User: How can a small protein grip a surface that mixes exposed aromatic rings, charged side chains and a strand's hydrogen-bonding edge? The target is an acyl-CoA thioester hydrolase from Burkholderiales.

Target: MSANSKMAKADFTFTFPLRVRWSEIDQQAIVFNSHYLTYCDIGFTEFWRILPLPSFLEMSDLGNEFFVKKANLEYHQSAKFDDLLDICVRCSRLGNSSMQITTEIYHGDELLVNAELTYVYANTATKKSTSIPAEWREVLLPTLR

Starting 75-residue minibinder: SRNRMEVDPKELEKEVKEDYLYSLQRLKRMLAAGELPGLTEEDIEEIAREMYEEQMRVVNRFFKAQEFDLDDDDD

This is the structural model for those sequences.
Amino acid sequence: MSANSKMAKADFTFTFPLRVRWSEIDQQAIVFNSHYLTYCDIGFTEFWRILPLPSFLEMSDLGNEFFVKKANLEYHQSAKFDDLLDICVRCSRLGNSSMQITTEIYHGDELLVNAELTYVYANTATKKSTSIPAEWREVLLPTLR
Amino acid sequence: SRNRMEVDPKELEKEVKEDYLYSLQRLKRMLAAGELPGLTEEDIEEIAREMYEEQMRVVNRFFKAQEFDLDDDDD
């Protein structure tokens, strides 16, 4: 992905605005690094919410959830209190039971964080991964970038 | 590279707990200094707790994946 944040940012079709709160800053008045992963997970939740897919609650009624197998974050710049961030989200890989979700967090045109999270769809009772349903796959495939 | 980091769930949990304690203490100091008009100590505790719970959701998703030994690439 190009380091030109305007062009790279424009490639995302889903963006969620998030304002940095007082509770999220450290002693240097910048966001604790642990929050960027949370912002990614919030972004995934909001990305999922706008698609015609079952809610996480409906999945849970079937005994299924998405779990995070792996996450890789690349930190470029820090966010500060009251910054309005653009949480840009795309599905970058769709496997049988897994999805790779790419998130880029921007403040204006400045890329702050690039992240890749691998989510695995699994049943909590059997403790095993479960195939992503075909009808979900049909909704997700057009979003692949 | 030194900028790209694979997240370790145990280190993440430790950071989240430390961040929570720091944030709670800072908000209480701001309240005592009159910098948060209209808020109570109970409000501050709720704000910090909600932040903590929000972060722990992703931490728990990591721990569950490891507990279950889930595959992420077998398709």

Model: It must cover nonpolar surface while finding partners for the polar groups it buries. All structures and outcomes here are computed predictions, unconfirmed by measurement. Each round makes replacements in the parent, the best binder so far.

User: What comes of Glu6 to Asn and Phe68 to Trp?

Model: The modelled interface improves, and both carry forward. Asn6 hydrogen-bonds to target Asn72, where glutamate only packed. Trp68 keeps the contacts with target Phe67, Thr124 and Lys127, perhaps covering them more fully. Either replacement could be responsible.

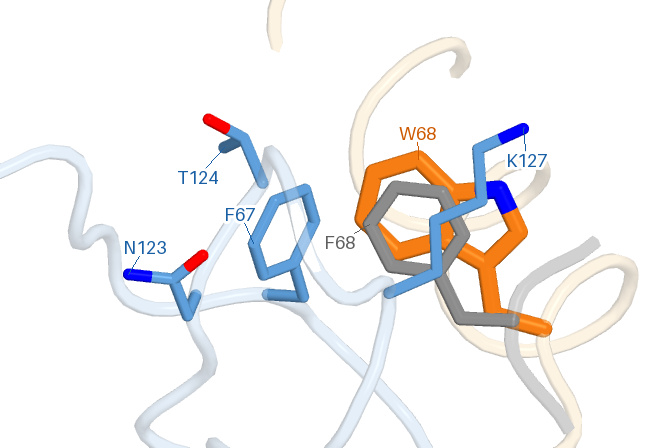
Phe68 to Trp, old side chain gray and new orange, with target Phe67, Thr124 and Lys127 in blue. Here and below, any dashes link polar atoms that lie close in one sampled model; a bond that most other predictions lack is treated as absent in the text.

User: And Glu15 to Lys, Leu27 to His and Phe62 to Met?

Model: Together they are predicted to be helpful, and they join the parent. Met62 retains only target Val68 from phenylalanine's broader patch, His27 still meets target Trp22, and Lys15 stays peripheral. These contacts do not explain the gain.

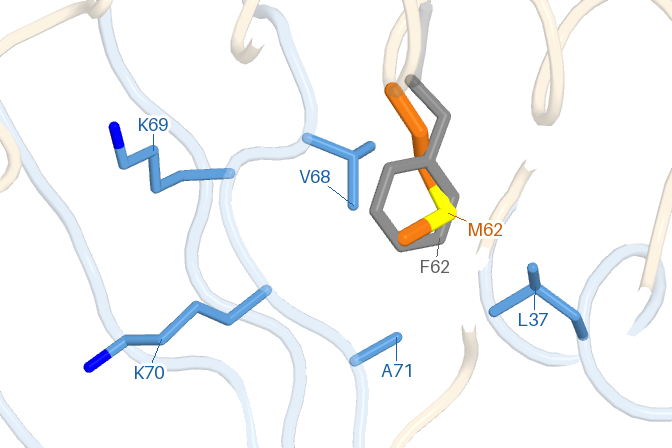
Phe62 to Met beside target Leu37, Val68 and Ala71.

User: What about Asn3 to Arg, Leu39 to Ile and Gln55 to Tyr?

Model: The modelled interface deteriorates, so the parent stays. Tyr55 reaches target Glu24 but gives up glutamine's hydrogen bonds to target Ser34, possibly a poor trade. Arg3 preserves the bond to target Tyr75, while Ile39 loses a faint contact.

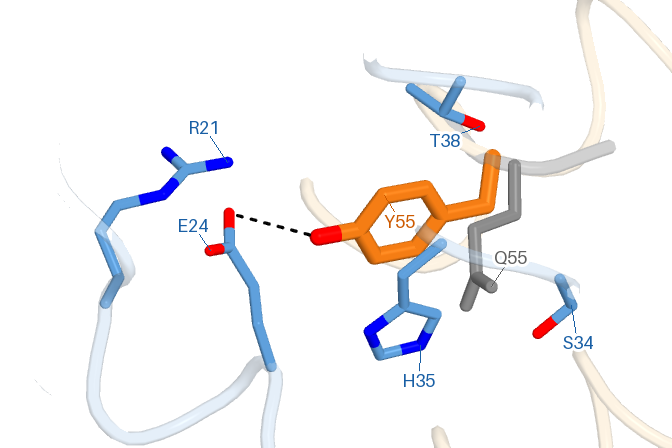
Gln55 to Tyr among target Glu24, Ser34 and His35.

User: Arg4 to Ala, Ile47 to Val and Leu70 to Pro?

Model: This set is predicted to destabilize the complex and is dropped. Ala4 cannot reproduce arginine's salt bridge to target Glu74 or its hydrogen bonds to target Asn72 and Asn114. Pro70 loses leucine's packing against target Phe67, Ala122 and Lys128. Both losses plausibly matter.

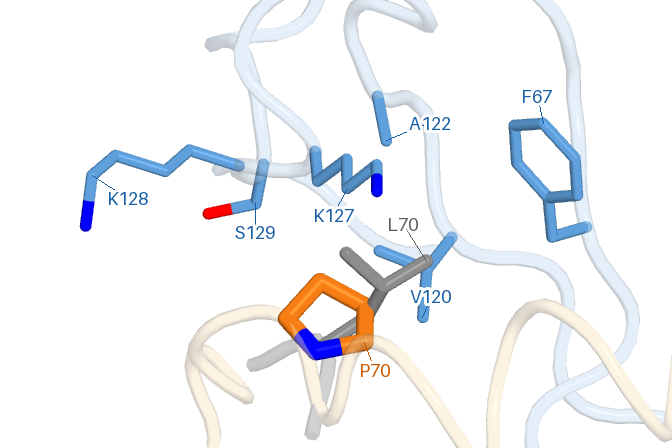
Leu70 to Pro near target Phe67, Val120 and Ala122.

User: How do Arg4 to Pro, Leu12 to Met and Lys15 to Ser fare?

Model: The modelled interface deteriorates sharply. Met12 adds contact with target Leu37, but Arg4's polar network disappears. Proline also lacks a backbone NH and may distort the binder's short strand.

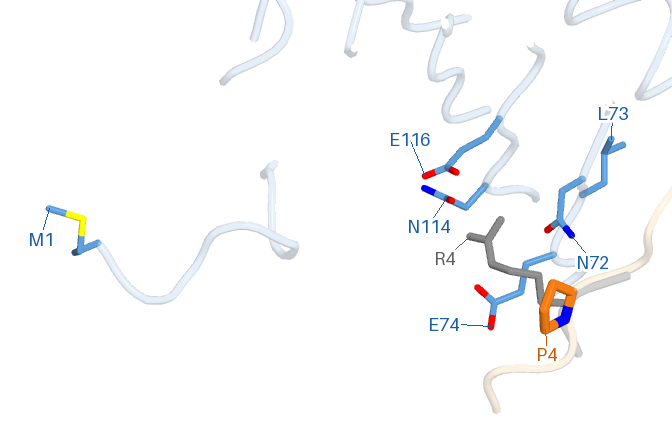
Arg4 to Pro opposite target Asn72, Glu74 and Asn114.

User: Asp19 to Leu, Leu70 to Ser and Asp71 to Pro?

Model: They are predicted to be very harmful. Leu19 cannot keep the hydrogen bond to target Ser34, and small, polar Ser70 abandons the nonpolar patch around target Phe67 and Val120. Pro71 makes no lasting contact, and the binder shifts position.

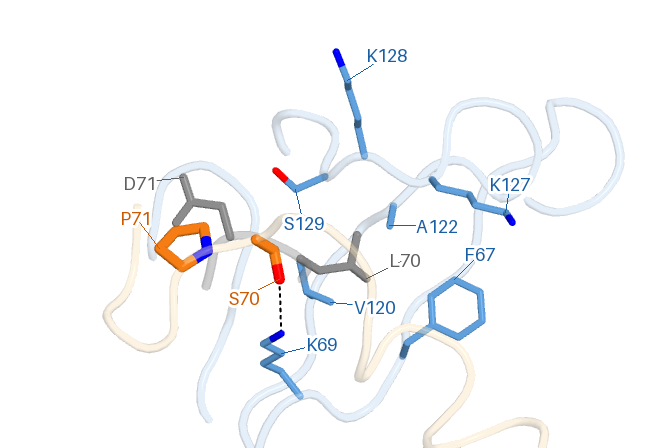
Leu70 to Ser and Asp71 to Pro near target Phe67, Lys69 and Val120.

User: Ser1 to Met, Glu54 to Ser and Leu70 to Tyr?

Model: The combination is predicted to destabilize the complex greatly. Tyr70 loses all of leucine's contacts, suggesting that its ring does not fit there. Met1 forfeits a hydrogen bond to target Glu74, and Ser54 only grazes target Thr38.

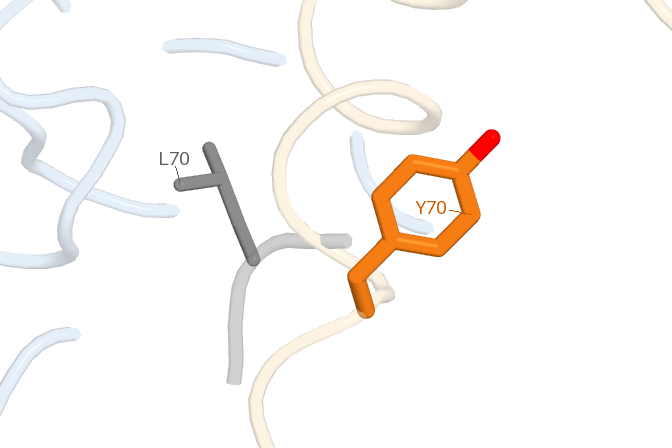
Leu70 to Tyr, with the old binder overlaid on the new pose and no target residue close enough to draw.

User: What happens with Met5 to Gln and Trp68 to Tyr?

Model: They are predicted to be harmless but bring no gain, so the parent remains. Gln5 loses packing against target Tyr75 yet keeps the backbone hydrogen bonds, which need no particular side chain. Tyr68, still aromatic, meets the same residues as tryptophan.

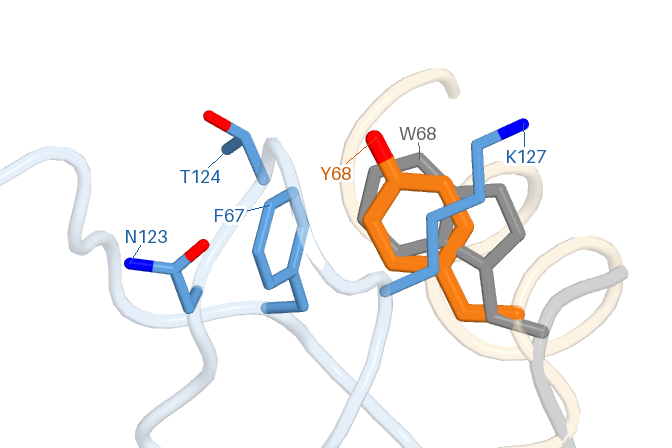
Trp68 to Tyr beside target Phe67, Thr124 and Lys127.

User: Leu39 to Asn, Glu54 to Phe and Ala65 to Phe?

Model: These are predicted to be harmful. Phe54 adds packing against target Ile42, and Phe65 against target Val68 and Val120. However, binder Asp69 and Leu70 lose their polar links to target Lys69, so the added bulk may displace the tail.

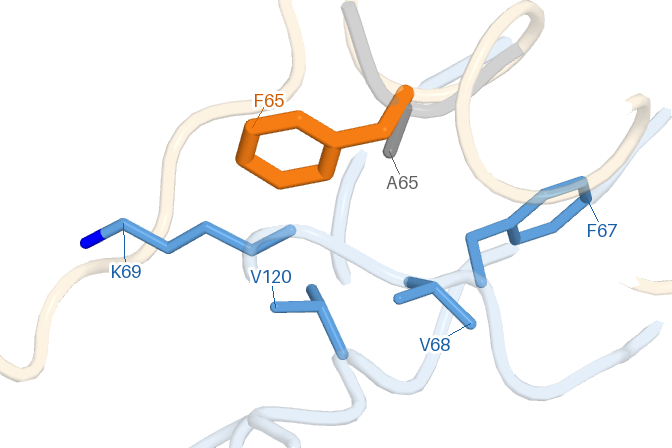
Ala65 to Phe beside target Val68, Lys69 and Val120.

User: Tyr22 to Lys and Asp73 to Asn?

Model: The modelled interface holds about level, and neither is kept. Lys22 lets go of target Gln27, and Asn73 loses hydrogen bonds to target Asn96, Ser97 and Ser98. Those contacts appear dispensable here.

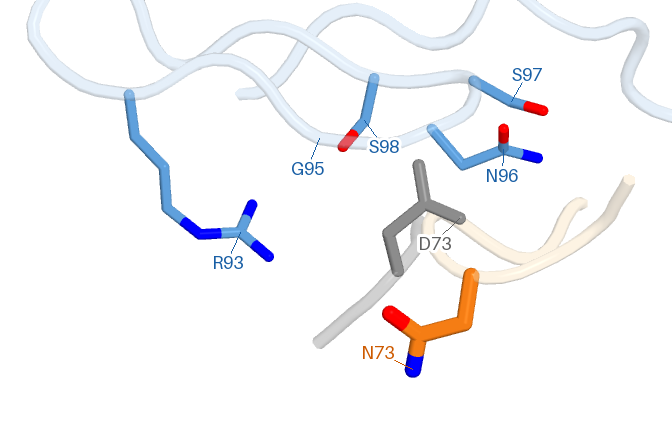
Asp73 to Asn by target Asn96, Ser97 and Ser98.

User: What of Ser1 to Arg, Asn6 to Lys and Ala65 to Leu?

Model: The modelled interface deteriorates badly. Arg1 and Lys6 lose hydrogen bonds to target Glu74 and Asn72, respectively, which shorter side chains may be better placed to make. Leu65 gains target Val68, but, as with Phe65, binder Asp69 loses its salt bridge.

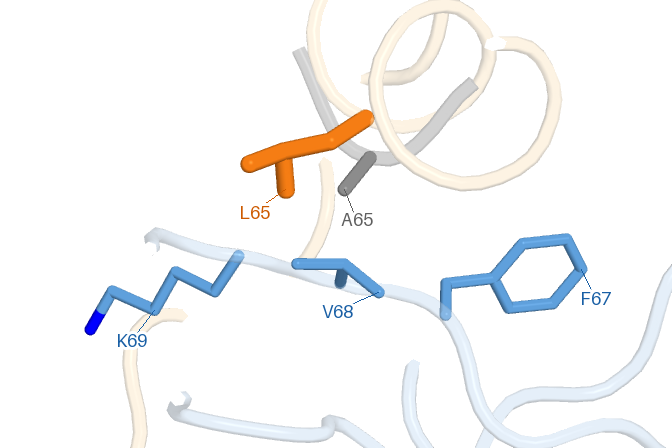
Ala65 to Leu near target Phe67, Val68 and Lys69.

User: Val16 to Glu, Met62 to Val and Asp72 to Glu?

Model: This round is predicted to destabilize the complex severely. Glu16 gains a hydrogen bond to target Ser34, and Val62 still meets target Val68. Glu72 keeps the salt bridge to target Lys70 but loses backbone hydrogen bonds to target Arg93 and Ser98. Binder Arg4 and Asn6 also lose bonds, so the damage may be distributed.

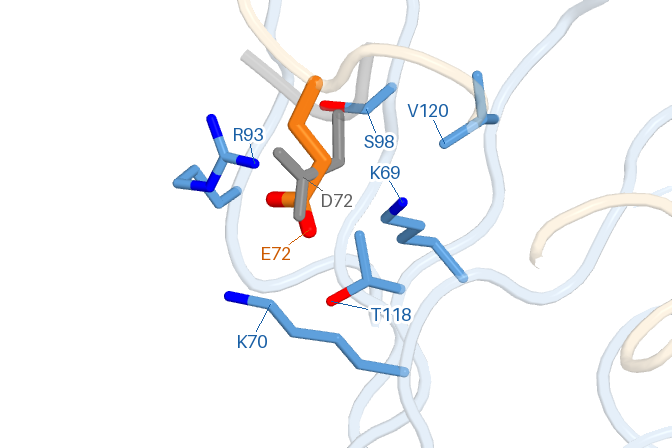
Asp72 to Glu among target Lys70, Arg93 and Ser98.

User: Met5 to Glu, Ser23 to Glu and Arg26 to Met?

Model: The modelled interface is essentially no better or worse, and the parent stands. Glu5 adds a hydrogen bond to target Tyr75, Glu23 rests against target Ser23 and Phe32, and Met26 against target Asp26 and Gln27. Taking charged groups out of water may offset these gains.

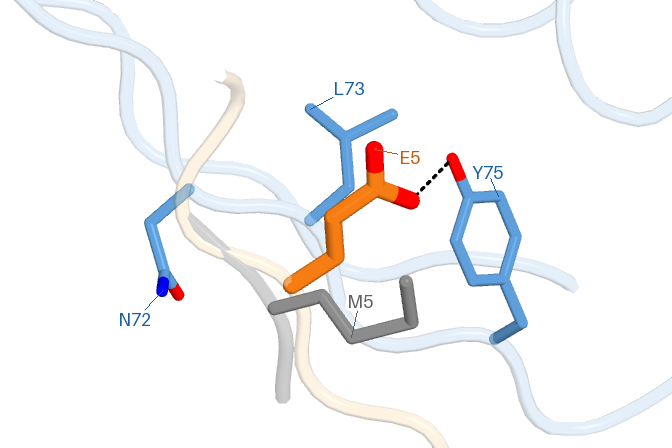
Met5 to Glu beside target Asn72, Leu73 and Tyr75.

User: Leu70 to Lys and Asp72 to Thr?

Model: The pair is predicted to be highly harmful. Lys70 leaves leucine's nonpolar patch, and neutral Thr72 loses the salt bridge to target Lys70. Making the tail less negative probably suits this lysine-rich surface poorly.

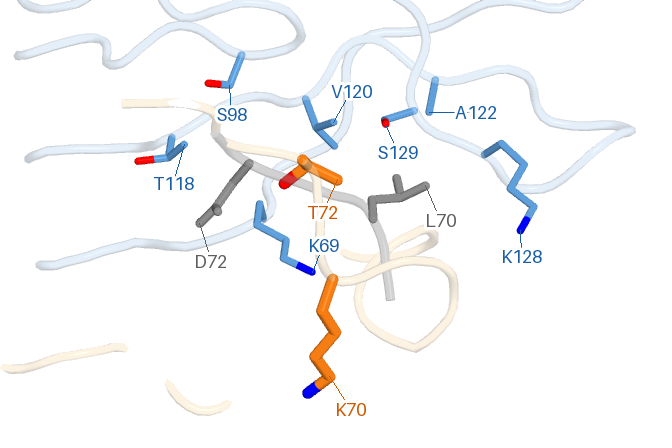
Leu70 to Lys and Asp72 to Thr near target Lys69, Val120 and Ala122.

User: Met5 to Glu, Val7 to Ile and His27 to Tyr?

Model: They are predicted to stabilize the complex, and all enter the parent. The larger Ile7 extends its packing from target Ala71 to Leu73. Tyr27 keeps target Trp22 and adds a hydrogen bond to the backbone of target Ser23. Glu5 again bonds to target Tyr75, but its earlier set brought no gain, hinting that Ile7 or Tyr27 contributes.

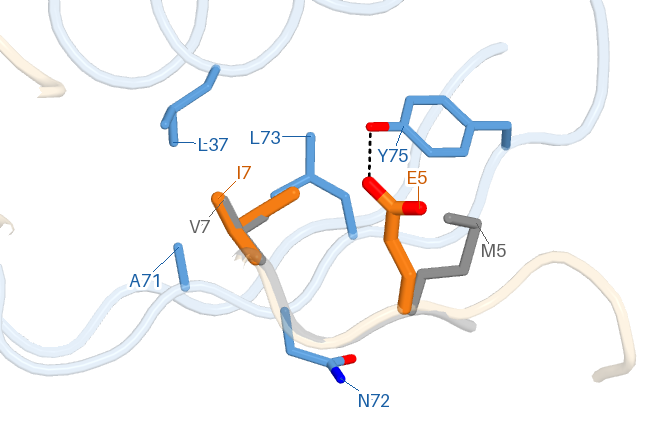
Met5 to Glu and Val7 to Ile along target Ala71, Leu73 and Tyr75.

User: Asn3 to Tyr, Ile44 to Val and Asp71 to Pro?

Model: These are predicted to be harmless, though none is adopted. Tyr3 preserves backbone pairing with target Tyr75, position 44 stays outside the interface, and Pro71 touches target Ser129. Proline's tolerance here points toward Leu19 or Ser70 in its earlier set.

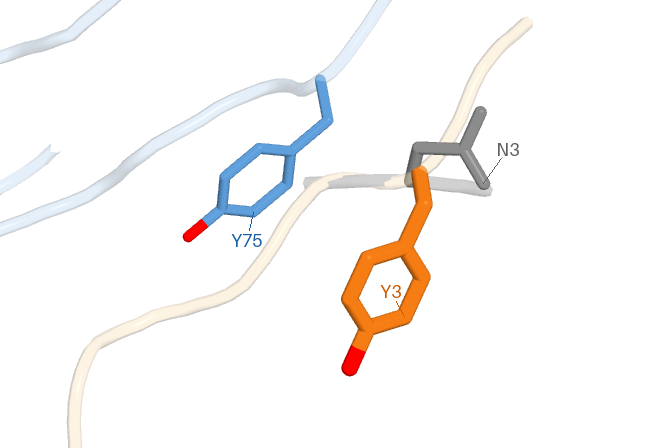
Asn3 to Tyr beside target Tyr75.

User: Gln55 to Asn, Asp71 to Leu and Asp74 to Trp?

Model: The predicted effect is about neutral, leaving the parent in place. Asn55 swaps hydrogen bonds with target Ser34 for target His35 and Thr38, while Leu71 adds backbone bonds. Trp74 trades a salt bridge to target Lys70 for broad packing around target Arg93 and Ser98. The exchanges may cancel.

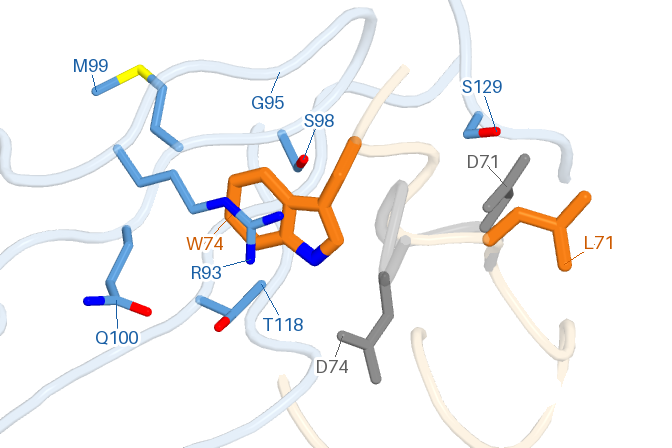
Asp74 to Trp and Asp71 to Leu near target Arg93, Ser98 and Ser129, with the old binder overlaid on the new pose.

User: Which design is best overall, and what does this target want?

Model: The round 15 design, whose modelled interface is confident and greatly improved over the start. It carries Glu5, Asn6, Ile7, Lys15, Tyr27, Met62 and Trp68.

Its sequence: SRNRENIDPKELEKKVKEDYLYSLQRYKRMLAAGELPGLTEEDIEEIAREMYEEQMRVVNRMFKAQEWDLDDDDD

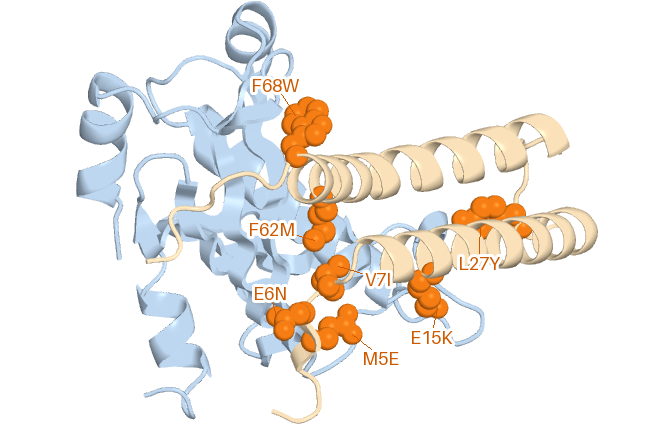
The final complex, target pale blue and binder pale orange, with side chains that differ from the start as orange spheres.

The predictions favor backbone pairing between binder residues 3 to 7 and target Ala71 to Tyr75, supported by arginine at 4, a short amide at 6 and a branched nonpolar side chain at 7. On the helices, they favor aromatics at 27 and 68 against target Trp22 and Phe67, and hydrogen-bonding groups at 19 and 55. In the tail, they favor leucine at 70, flanked by aspartates facing target Lys69 and Lys70.

Because replacements come in groups, each preference is an inference. The changes to avoid appear to be removing Arg4, enlarging Ala65, altering Asp72 and, most consistently, replacing Leu70.